# Mutating a nanobody against a Sphingomonas excisionase-family protein

The target is a DNA binding domain-containing protein of the excisionase family from Sphingomonas, or possibly one domain of it.

Target sequence: MPNVETKKGRPEPAHSPLEPLAVRIPTAMQLIGVRRSTVYALIKAGELQTVKLGRATLITMSSLRRLVECP

Starting nanobody, numbered sequentially along the chain: QVQLQESGGGLVQAGGSLRLSCAASGSSIKYHRSGWYRQAPGKEREFVAAIDDDGGTNYADSVKGRFTISRDNAKNTVYLQMNSLKPEDTAVYYCAVLIMSPGARFYWGQGTQVTVSS

In silico complex, binder last:
């Protein structure tokens, strides 16, 4: 895949060709099962990483995986 | 500091039930968000259910109506009642506690295997 599918970036549980590199905050909340304020607290603590896409703040999939798979 | 020990996993036929337990030590779970996550072979770990310090619960869509999270503060233990089990529920189930202070961080148990045969 040449690019991440940002517009319809519903994360897939397997390593599909359409897996996004980063997700919007509501999707991150669903993936790790926490509230929005908790996502921001995890960012502040350095446990989640962000990238900007235009004006949007996205959470990297690599940091989400690290948070829940490698304690 | 915080230690979590899961138990109650096993082999069960589809349609059956299991109850998982997560005993915590080193911190009182009454004041923290506790949850269950699962990881099937070859898949990423995914959220299953959580219970907040205020008792509010949240579930992944795939388990709503079948799984119930609860806790017993006196025993410092979180439970996951799993009913109407399906083969796709087969996974290692992990208990987690989110502690917000001094910095937000998840603490994890070692996992318990659940296998649902068809």
């Amino acid at each position: 895949m040449p690019n991440v599918e940002t517009k319809k970036g519903r994360p897939e549980p397997a390593h599909s060709p359409l897996e996004p590199l980063a997700v919007r905050i509501p999707t991150a909340m669903q993936l790790i099962g926490v509230r929005r304020s908790t996502v921001y607290a995890l960012i502040k603590a350095g446990e989640l990483q962000t990238v900007k896409l235009g004006r949007a703040t996205l959470i990297t999939m690599s940091s989400l995986r690290r948070l829940v798979e490698c304690p | 500091q915080v230690q979590l020990q899961e138990s109650g996993g096993g082999l069960v036929q589809a349609g059956g039930s299991l109850r998982l337990s997560c005993a915590a030590s080193g911190s009182s779970i009454k004041y923290h968000r506790s949850g269950w996550y699962r990881q099937a072979p070859g898949k990423e770990r995914e959220f299953v259910a959580a219970i907040d310090d205020d008792g509010g619960t949240n579930y992944a869509d795939s388990v709503k109506g079948r799984f119930t999270i609860s806790r017993d503060n006196a025993k410092n233990t979180v439970y996951l009642q799993m009913n109407s089990l399906k083969p796709e529920d087969t996974a290692v189930y992990y208990c987690a506690v989110l502690i917000m202070s001094p910095g937000a961080r998840f603490y994890w148990g070692q996992g318990t295997q659940v296998t649902v045969s068809s």

Every structure and outcome here comes from computational prediction, with no affinity measured.

## Ser28 to Asp

The binder's Ser28, in CDR1, makes no lasting contact with the target. Modelled in the complex, the Asp28 candidate seems no different as a binder. The aspartate finds no partner either, which probably explains why its charge matters little. The starting design remains the baseline.

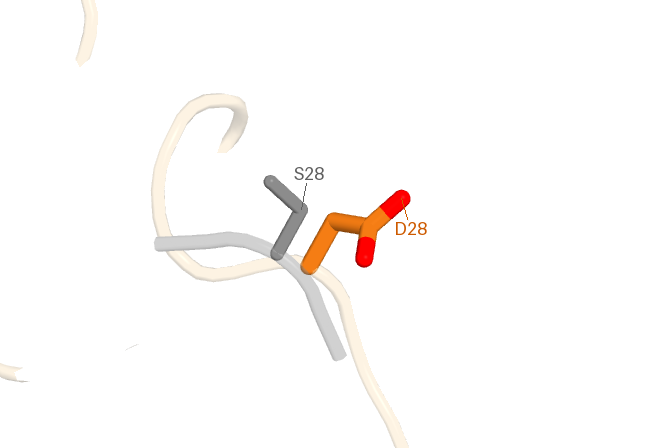
Ser28 to Asp, with the old side chain gray and the new one orange; target residues, blue in close-ups, are too distant to appear. Each close-up shows one of several predicted models, with close polar atoms joined by dashes; the text goes by what most predictions agree on, which may be fewer bonds.

## Arg105 to Phe

Arg105, in the binder's CDR3, only grazes target Leu42. Binding-wise, the Phe105 candidate is predicted to be severely impaired. It cannot be placed reliably on the target, and the arginine's faint contact does not explain so large an effect.

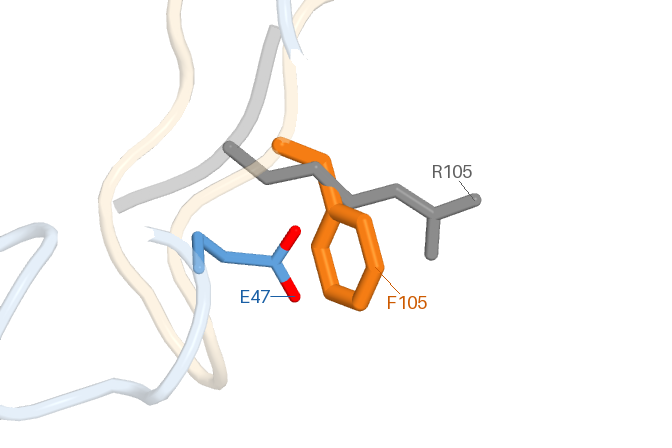
Arg105 to Phe, with target Glu47.

## Asp52 to Tyr

Asp52, in the binder's CDR2, rests against target Arg35 and forms a salt bridge with it. The computed verdict on tyrosine is a large gain.

Tyr52 gives up the salt bridge but still lies against Arg35, and it hydrogen-bonds to that residue's backbone. A broad ring may suit the long arginine side chain better than a small acid does, especially with the binder's Asp54 already supplying a countercharge. This candidate becomes the baseline.

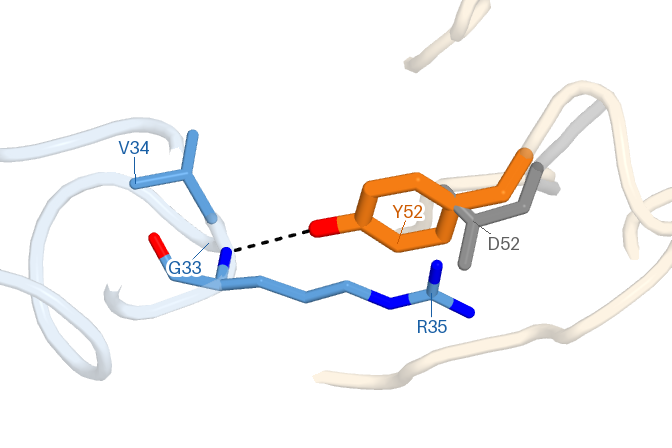
Asp52 to Tyr, with target Gly33, Val34 and Arg35.

## Pro102 to Gly

The binder's Pro102, in CDR3, has no persistent target contact. The modelled Gly102 candidate appears to be a weaker binder. Glycine makes no contact either, while the binder's Tyr52 moves its hydrogen bond from the backbone of target Arg35 to that of Gly33. Proline restricts a backbone and glycine frees it, so the loop may have lost useful stiffness.

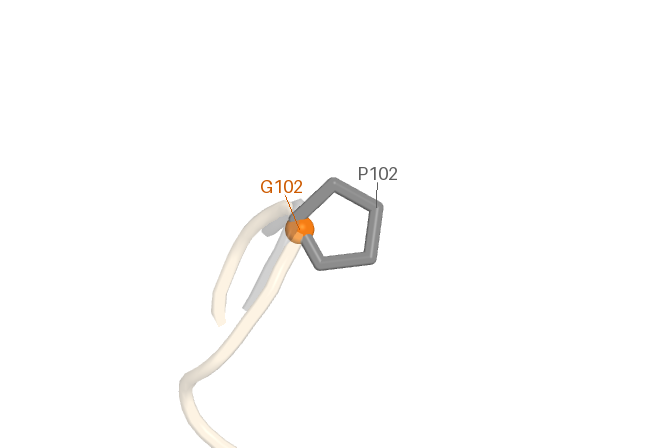
Pro102 to Gly, with no target residue near enough to draw.

## Tyr52 to Ala

The baseline's Tyr52 lies against target Arg35 and bonds to its backbone. With alanine here, predicted binding is badly impaired. Ala52 hardly reaches Arg35 and has no hydroxyl to offer. This suggests that the tyrosine contributes interactions of its own, beyond simply removing an acid.

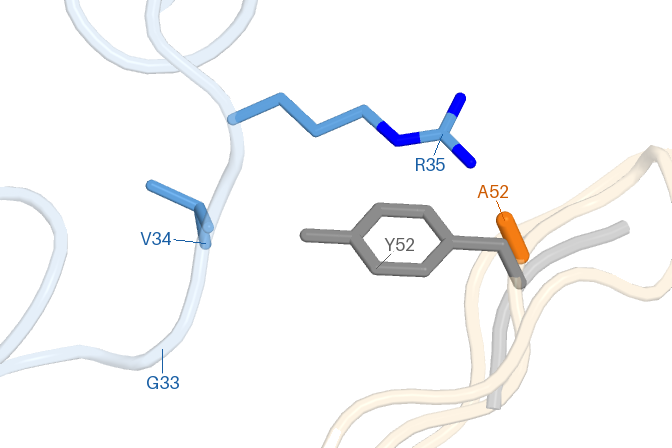
Tyr52 to Ala, with target Gly33, Val34 and Arg35.

## Phe106 to Ile

Phe106, in the binder's CDR3, sits against Leu67 in a target helix. The prediction for isoleucine is a large loss, and no dependable bound arrangement emerges. Both side chains are hydrophobic, but the shorter, branched one may be unable to fill the space of a flat ring.

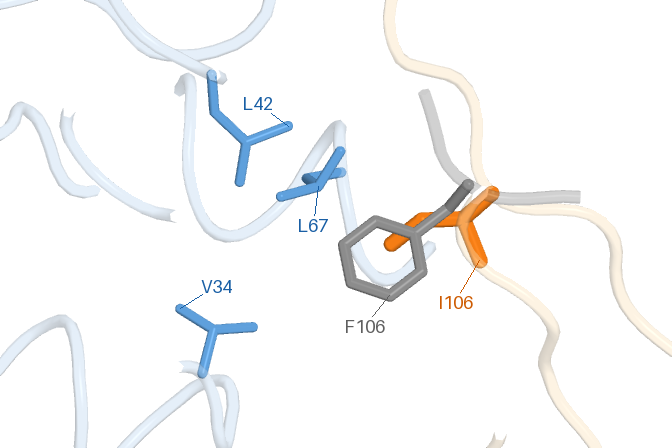
Phe106 to Ile, with target Val34, Leu42 and Leu67.

## Tyr52 to Asp and Gly56 to Asp

Both binder positions are in CDR2, where Tyr52 leans on target Arg35 and bonds to its backbone, and Gly56 just brushes it. In the model, this candidate looks like a much weaker binder.

Asp52 regains its salt bridge, while Asp56 remains marginal. Returning to Asp52 undoes the earlier large gain and could account for the result alone, so little can be concluded about Asp56.

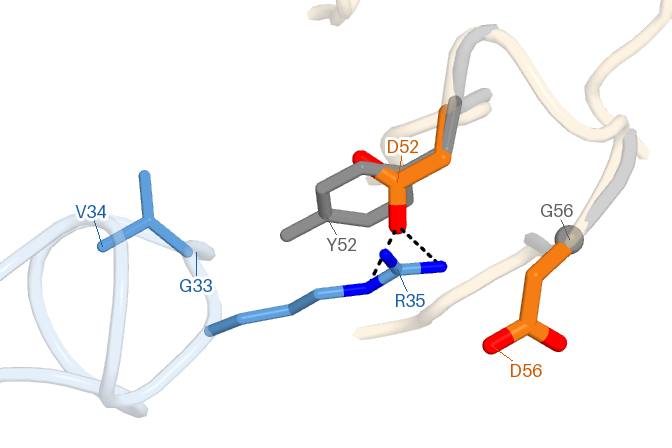
Tyr52 to Asp and Gly56 to Asp, with target Gly33, Val34 and Arg35.

## Gly56 to Tyr

The binder's Gly56 has only glancing contact with target Arg35. Binding is expected to be impaired with tyrosine in its place.

The new ring does settle against Arg35. Elsewhere, though, the binder's framework loosens: Glu44 no longer rests on target Arg65, and Arg45 loses its packing and hydrogen bond with target Val68. The added bulk may tilt the nanobody, costing more than it brings.

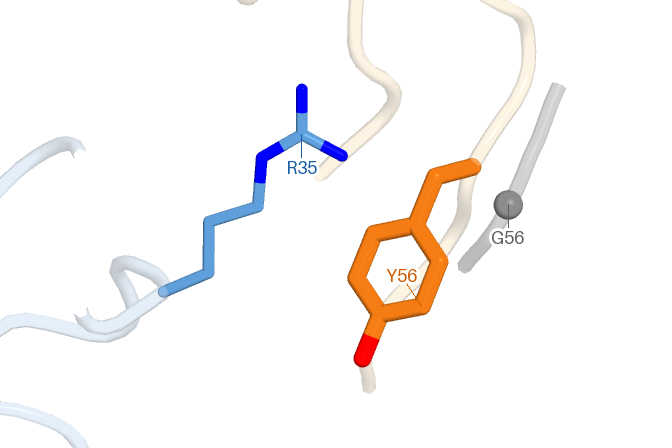
Gly56 to Tyr, with target Arg35.

## Ala104 to Tyr

Ala104, in the binder's CDR3, nestles against Ala41 and Leu42 on a target helix. The computed result for tyrosine is a large loss.

Tyr104 keeps those neighbours and reaches target Ala45, and the binder's Met100 meets target Thr38. However, the binder's Arg45 lets go of target Val68, and its Tyr52 switches backbone partner from target Arg35 to Gly33. A large ring in so close a fit probably pushes the rest of the binder out of position.

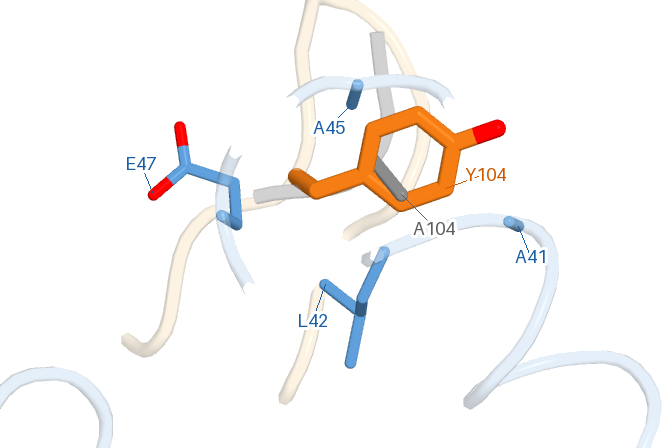
Ala104 to Tyr, with target Ala41, Leu42, Ala45 and Glu47.

## Phe106 to Tyr

This mutation adds a hydroxyl to the binder ring that contacts target Leu67. The modelled candidate is seemingly a far weaker binder, and its position on the target is uncertain. The hydroxyl may be too bulky or too polar for these hydrophobic surroundings.

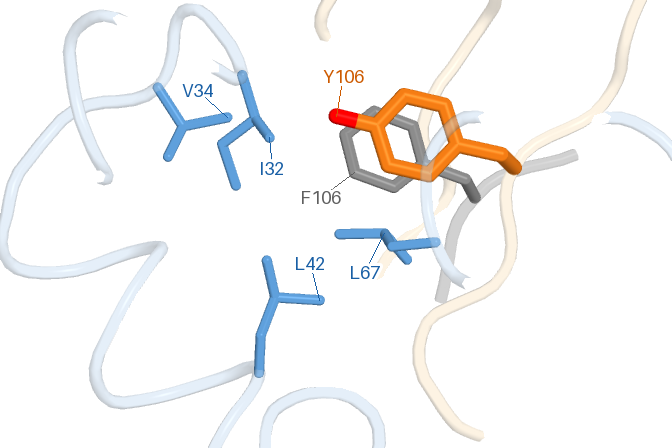
Phe106 to Tyr, with target Ile32, Val34, Leu42 and Leu67.

## Asn58 to Arg

Asn58, in the binder's CDR2, skims target Gly33. Binding-wise, the Arg58 candidate is predicted to be essentially unchanged.

The arginine reaches target Val34, and the binder's Tyr52 gains a hydrogen bond to target Thr38, but its Arg45 no longer lies against target Val68. These changes may roughly cancel. The baseline still carries only Asp52 to Tyr.

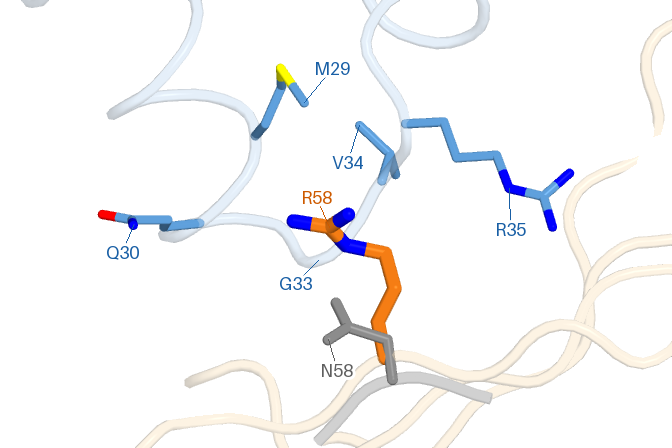
Asn58 to Arg, with target Met29, Gln30, Gly33, Val34 and Arg35.

## Lys30 to Arg and Arg33 to Asp

Both mutations are in the binder's CDR1. Lys30 has no regular target contact, while Arg33 hydrogen-bonds to the backbone of target Gly33. The computed verdict on the pair is a gain.

Arg30 also stays clear of the target. Asp33 forms a salt bridge with target Arg35, as the binder's Asp53 now does, and Tyr52 moves its hydrogen bond from that arginine's backbone to target Gly33. Replacing a positive charge near Arg35 with a negative one is a plausible explanation, although neither mutation is tested alone. Both join Tyr52 in the new baseline.

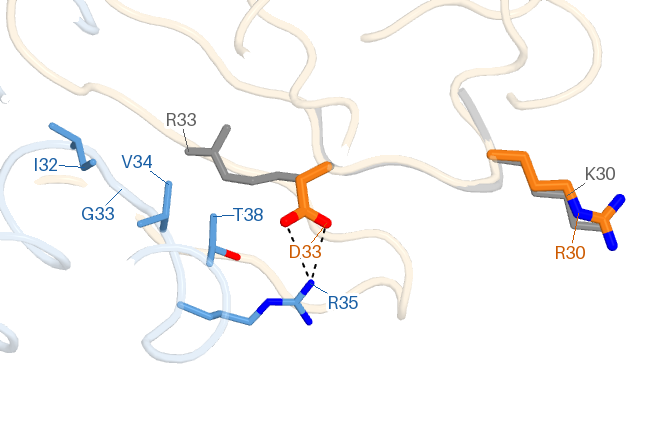
Arg33 to Asp and Lys30 to Arg, with target Ile32, Gly33, Val34, Arg35 and Thr38.

## Tyr52 to Asp and Gly103 to Ser

The binder's Tyr52 now rests on target Arg35 and bonds to the backbone of target Gly33. Gly103, in CDR3, lightly touches target Ala45. Modelled with both mutations, the candidate appears to bind much more weakly.

Ser103 fits against Ala45 and Asp52 pairs with Arg35, but the binder's Asp54 loses its salt bridge. The acids may be competing for the same arginine. Losing the tyrosine is the likelier cause, given the earlier candidates, but the serine's effect cannot be separated.

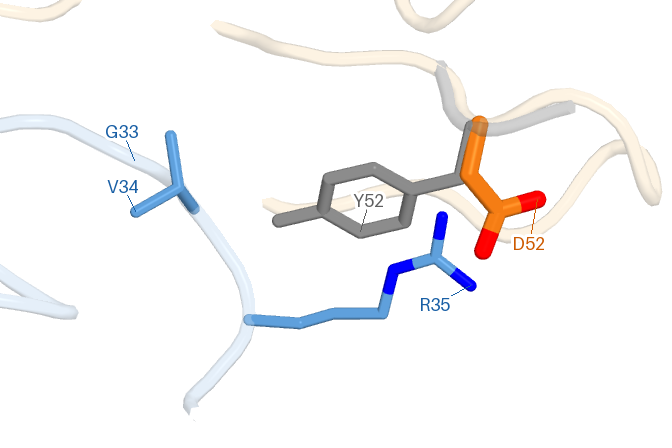
Tyr52 to Asp, with target Gly33, Val34 and Arg35.

## Leu98 to Glu

Leu98, in the binder's CDR3, lies against target Thr38. Glutamate is predicted to impair binding greatly.

Glu98 keeps that contact and adds a hydrogen bond to Thr38. The binder's Phe106 also reaches target Leu42, while its Asp54 loses the salt bridge to target Arg35. The new bond probably cannot repay the cost of taking a charged group out of water.

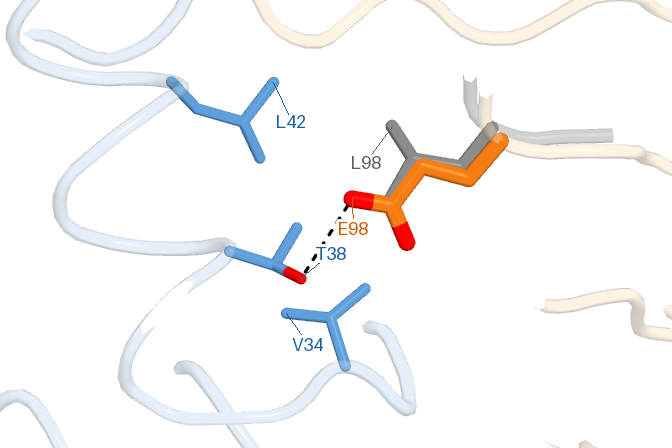
Leu98 to Glu, with target Val34, Thr38 and Leu42.

## Phe106 to Trp

Here the binder's phenylalanine against target Leu67 becomes a larger aromatic residue. The predicted outcome is a large loss.

Trp106 touches target Val34 as well as Leu67, but the binder's Leu98 separates from target Thr38, and its Ala104 from target Ala41. The bigger ring seems to wedge CDR3 away from that helix. Together with isoleucine and tyrosine, this points to a site with strict demands on shape.

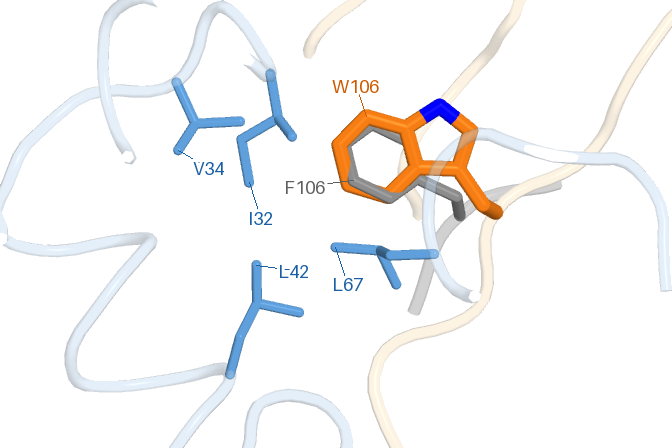
Phe106 to Trp, with target Ile32, Val34, Leu42 and Leu67.

## Asp33 to Leu and Asp54 to Glu

The binder's Asp33 and Asp54 each form a salt bridge with target Arg35. In the modelled complex, this candidate is seemingly a much weaker binder.

Glu54 keeps its bridge, but Leu33 merely grazes target Val34, and the binder's Asp53 loses its bridge too. Framework Tyr37 gains packing against target Ile32. Weaker charge pairing around Arg35 is a likely cause, though the loss cannot be assigned to either mutation alone.

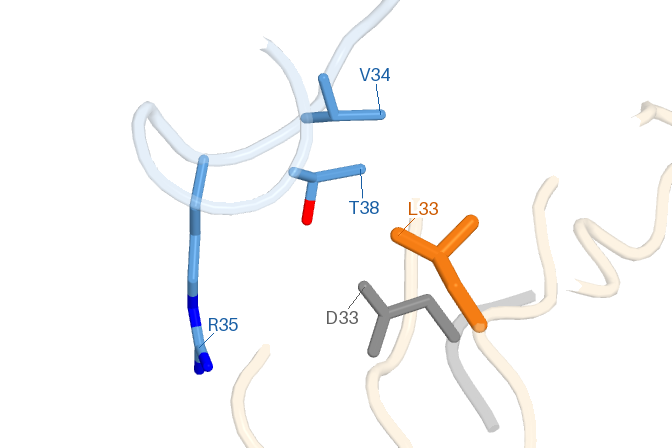
Asp33 to Leu, with target Val34, Arg35 and Thr38.

## Arg105 to Leu

The binder's Arg105 still makes only slight contact with target Leu42. Binding-wise, the Leu105 candidate is computed to be heavily impaired.

Leucine finds no stable partner. The binder's Leu98 and Ala104 part from target Thr38 and Ala41, respectively, and its Arg45 loses the hydrogen bond to target Val68. Since phenylalanine also fares poorly, the arginine may support the loop's shape or supply a useful charge, although its direct contact shows neither.

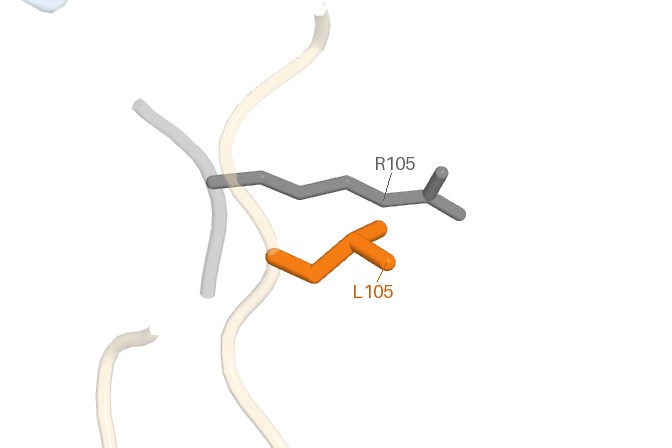
Arg105 to Leu, with no target residue close enough to show.

## Tyr52 to Ser

This mutation keeps a hydroxyl but removes the binder's ring, which lies against target Arg35 as the tyrosine bonds to target Gly33. The computed verdict is a large loss.

Ser52 scarcely contacts Arg35 and makes no bond to Gly33, and the binder's Asp54 loses its salt bridge. As with alanine and aspartate, the side chain appears too short to cover the arginine and reach the target backbone.

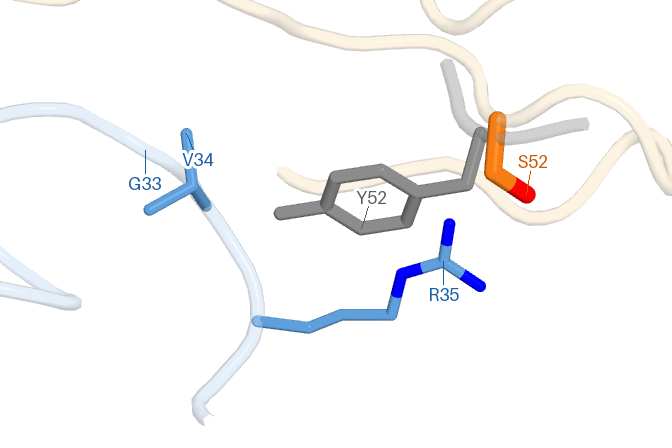
Tyr52 to Ser, with target Gly33, Val34 and Arg35.

## Ala50 to Arg and Phe106 to Leu

The binder's Ala50, in CDR2, is at the edge of contact with target Gly33, while Phe106 rests on target Leu67. With both replaced, the modelled candidate seems a far weaker binder.

Arg50 bonds to the backbone of Gly33 and lies against target Val34, and Leu106 retains the Leu67 contact. However, the binder's Asp33 loses its bridge to target Arg35, and its Arg45 loses a backbone hydrogen bond with target Glu69. The added positive charge, the missing ring or both could be responsible.

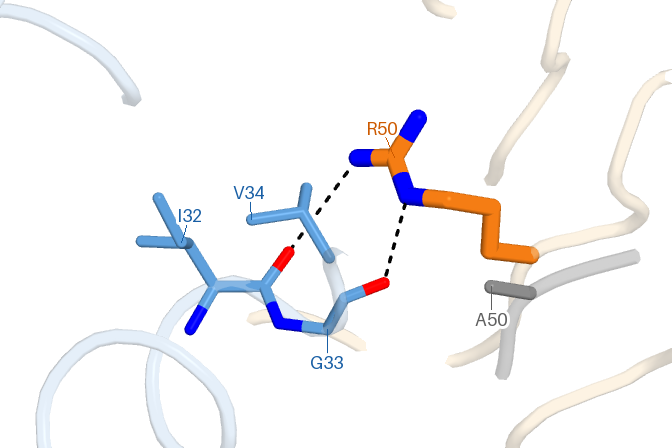
Ala50 to Arg, with target Ile32, Gly33 and Val34.

## The final design

The best design carries Lys30 to Arg, Arg33 to Asp and Asp52 to Tyr. It is predicted to bind far better than the starting nanobody, with a confidently modelled interface.

Final sequence: QVQLQESGGGLVQAGGSLRLSCAASGSSIRYHDSGWYRQAPGKEREFVAAIYDDGGTNYADSVKGRFTISRDNAKNTVYLQMNSLKPEDTAVYYCAVLIMSPGARFYWGQGTQVTVSS

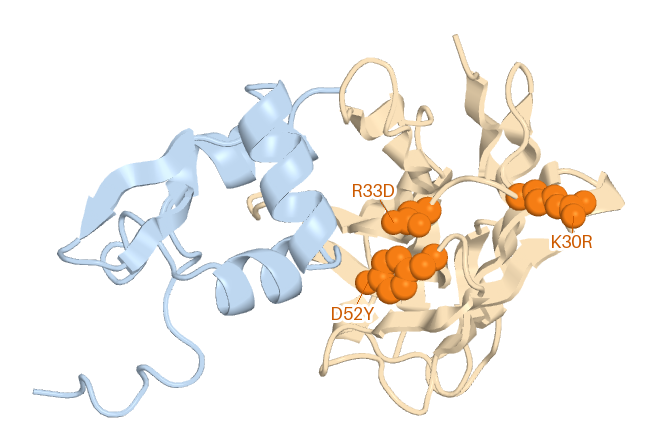
The final complex, with the target pale blue, the binder pale orange and the side chains that differ from the start as orange spheres.

## What the predictions favor against this target

At the target loop from Gly33 to Arg35, the predictions favor an aromatic ring with acids around it. The binder's Tyr52 covers Arg35 and bonds to the loop's backbone, while Asp33, Asp53 and Asp54 pair with the arginine's charge. Short side chains at position 52, even an acidic one, are disfavored.

Along the target helices, they favor closely fitted nonpolar side chains in CDR3: Leu98 against Thr38, Met100 against Ala41, the small Ala104 against Ala41 and Leu42, and Phe106 against Leu67. Pro102 and Arg105 are worth keeping despite having little or no direct contact.

The framework completes the modelled interface and is never mutated here. Its Tyr37 and Phe47 meet target Ile32, Glu44 pairs with target Arg65, Arg45 bonds to the backbone at target Val68 and Glu69, and Trp108 rests on Val68.

The predictions argue against tyrosine's bulk at binder positions 56 and 104, an acid at 98, hydrophobic replacements at 105 and every tested change to Phe106. Several such mutations add a local contact while loosening others, so each is best judged by its effect on the whole interface.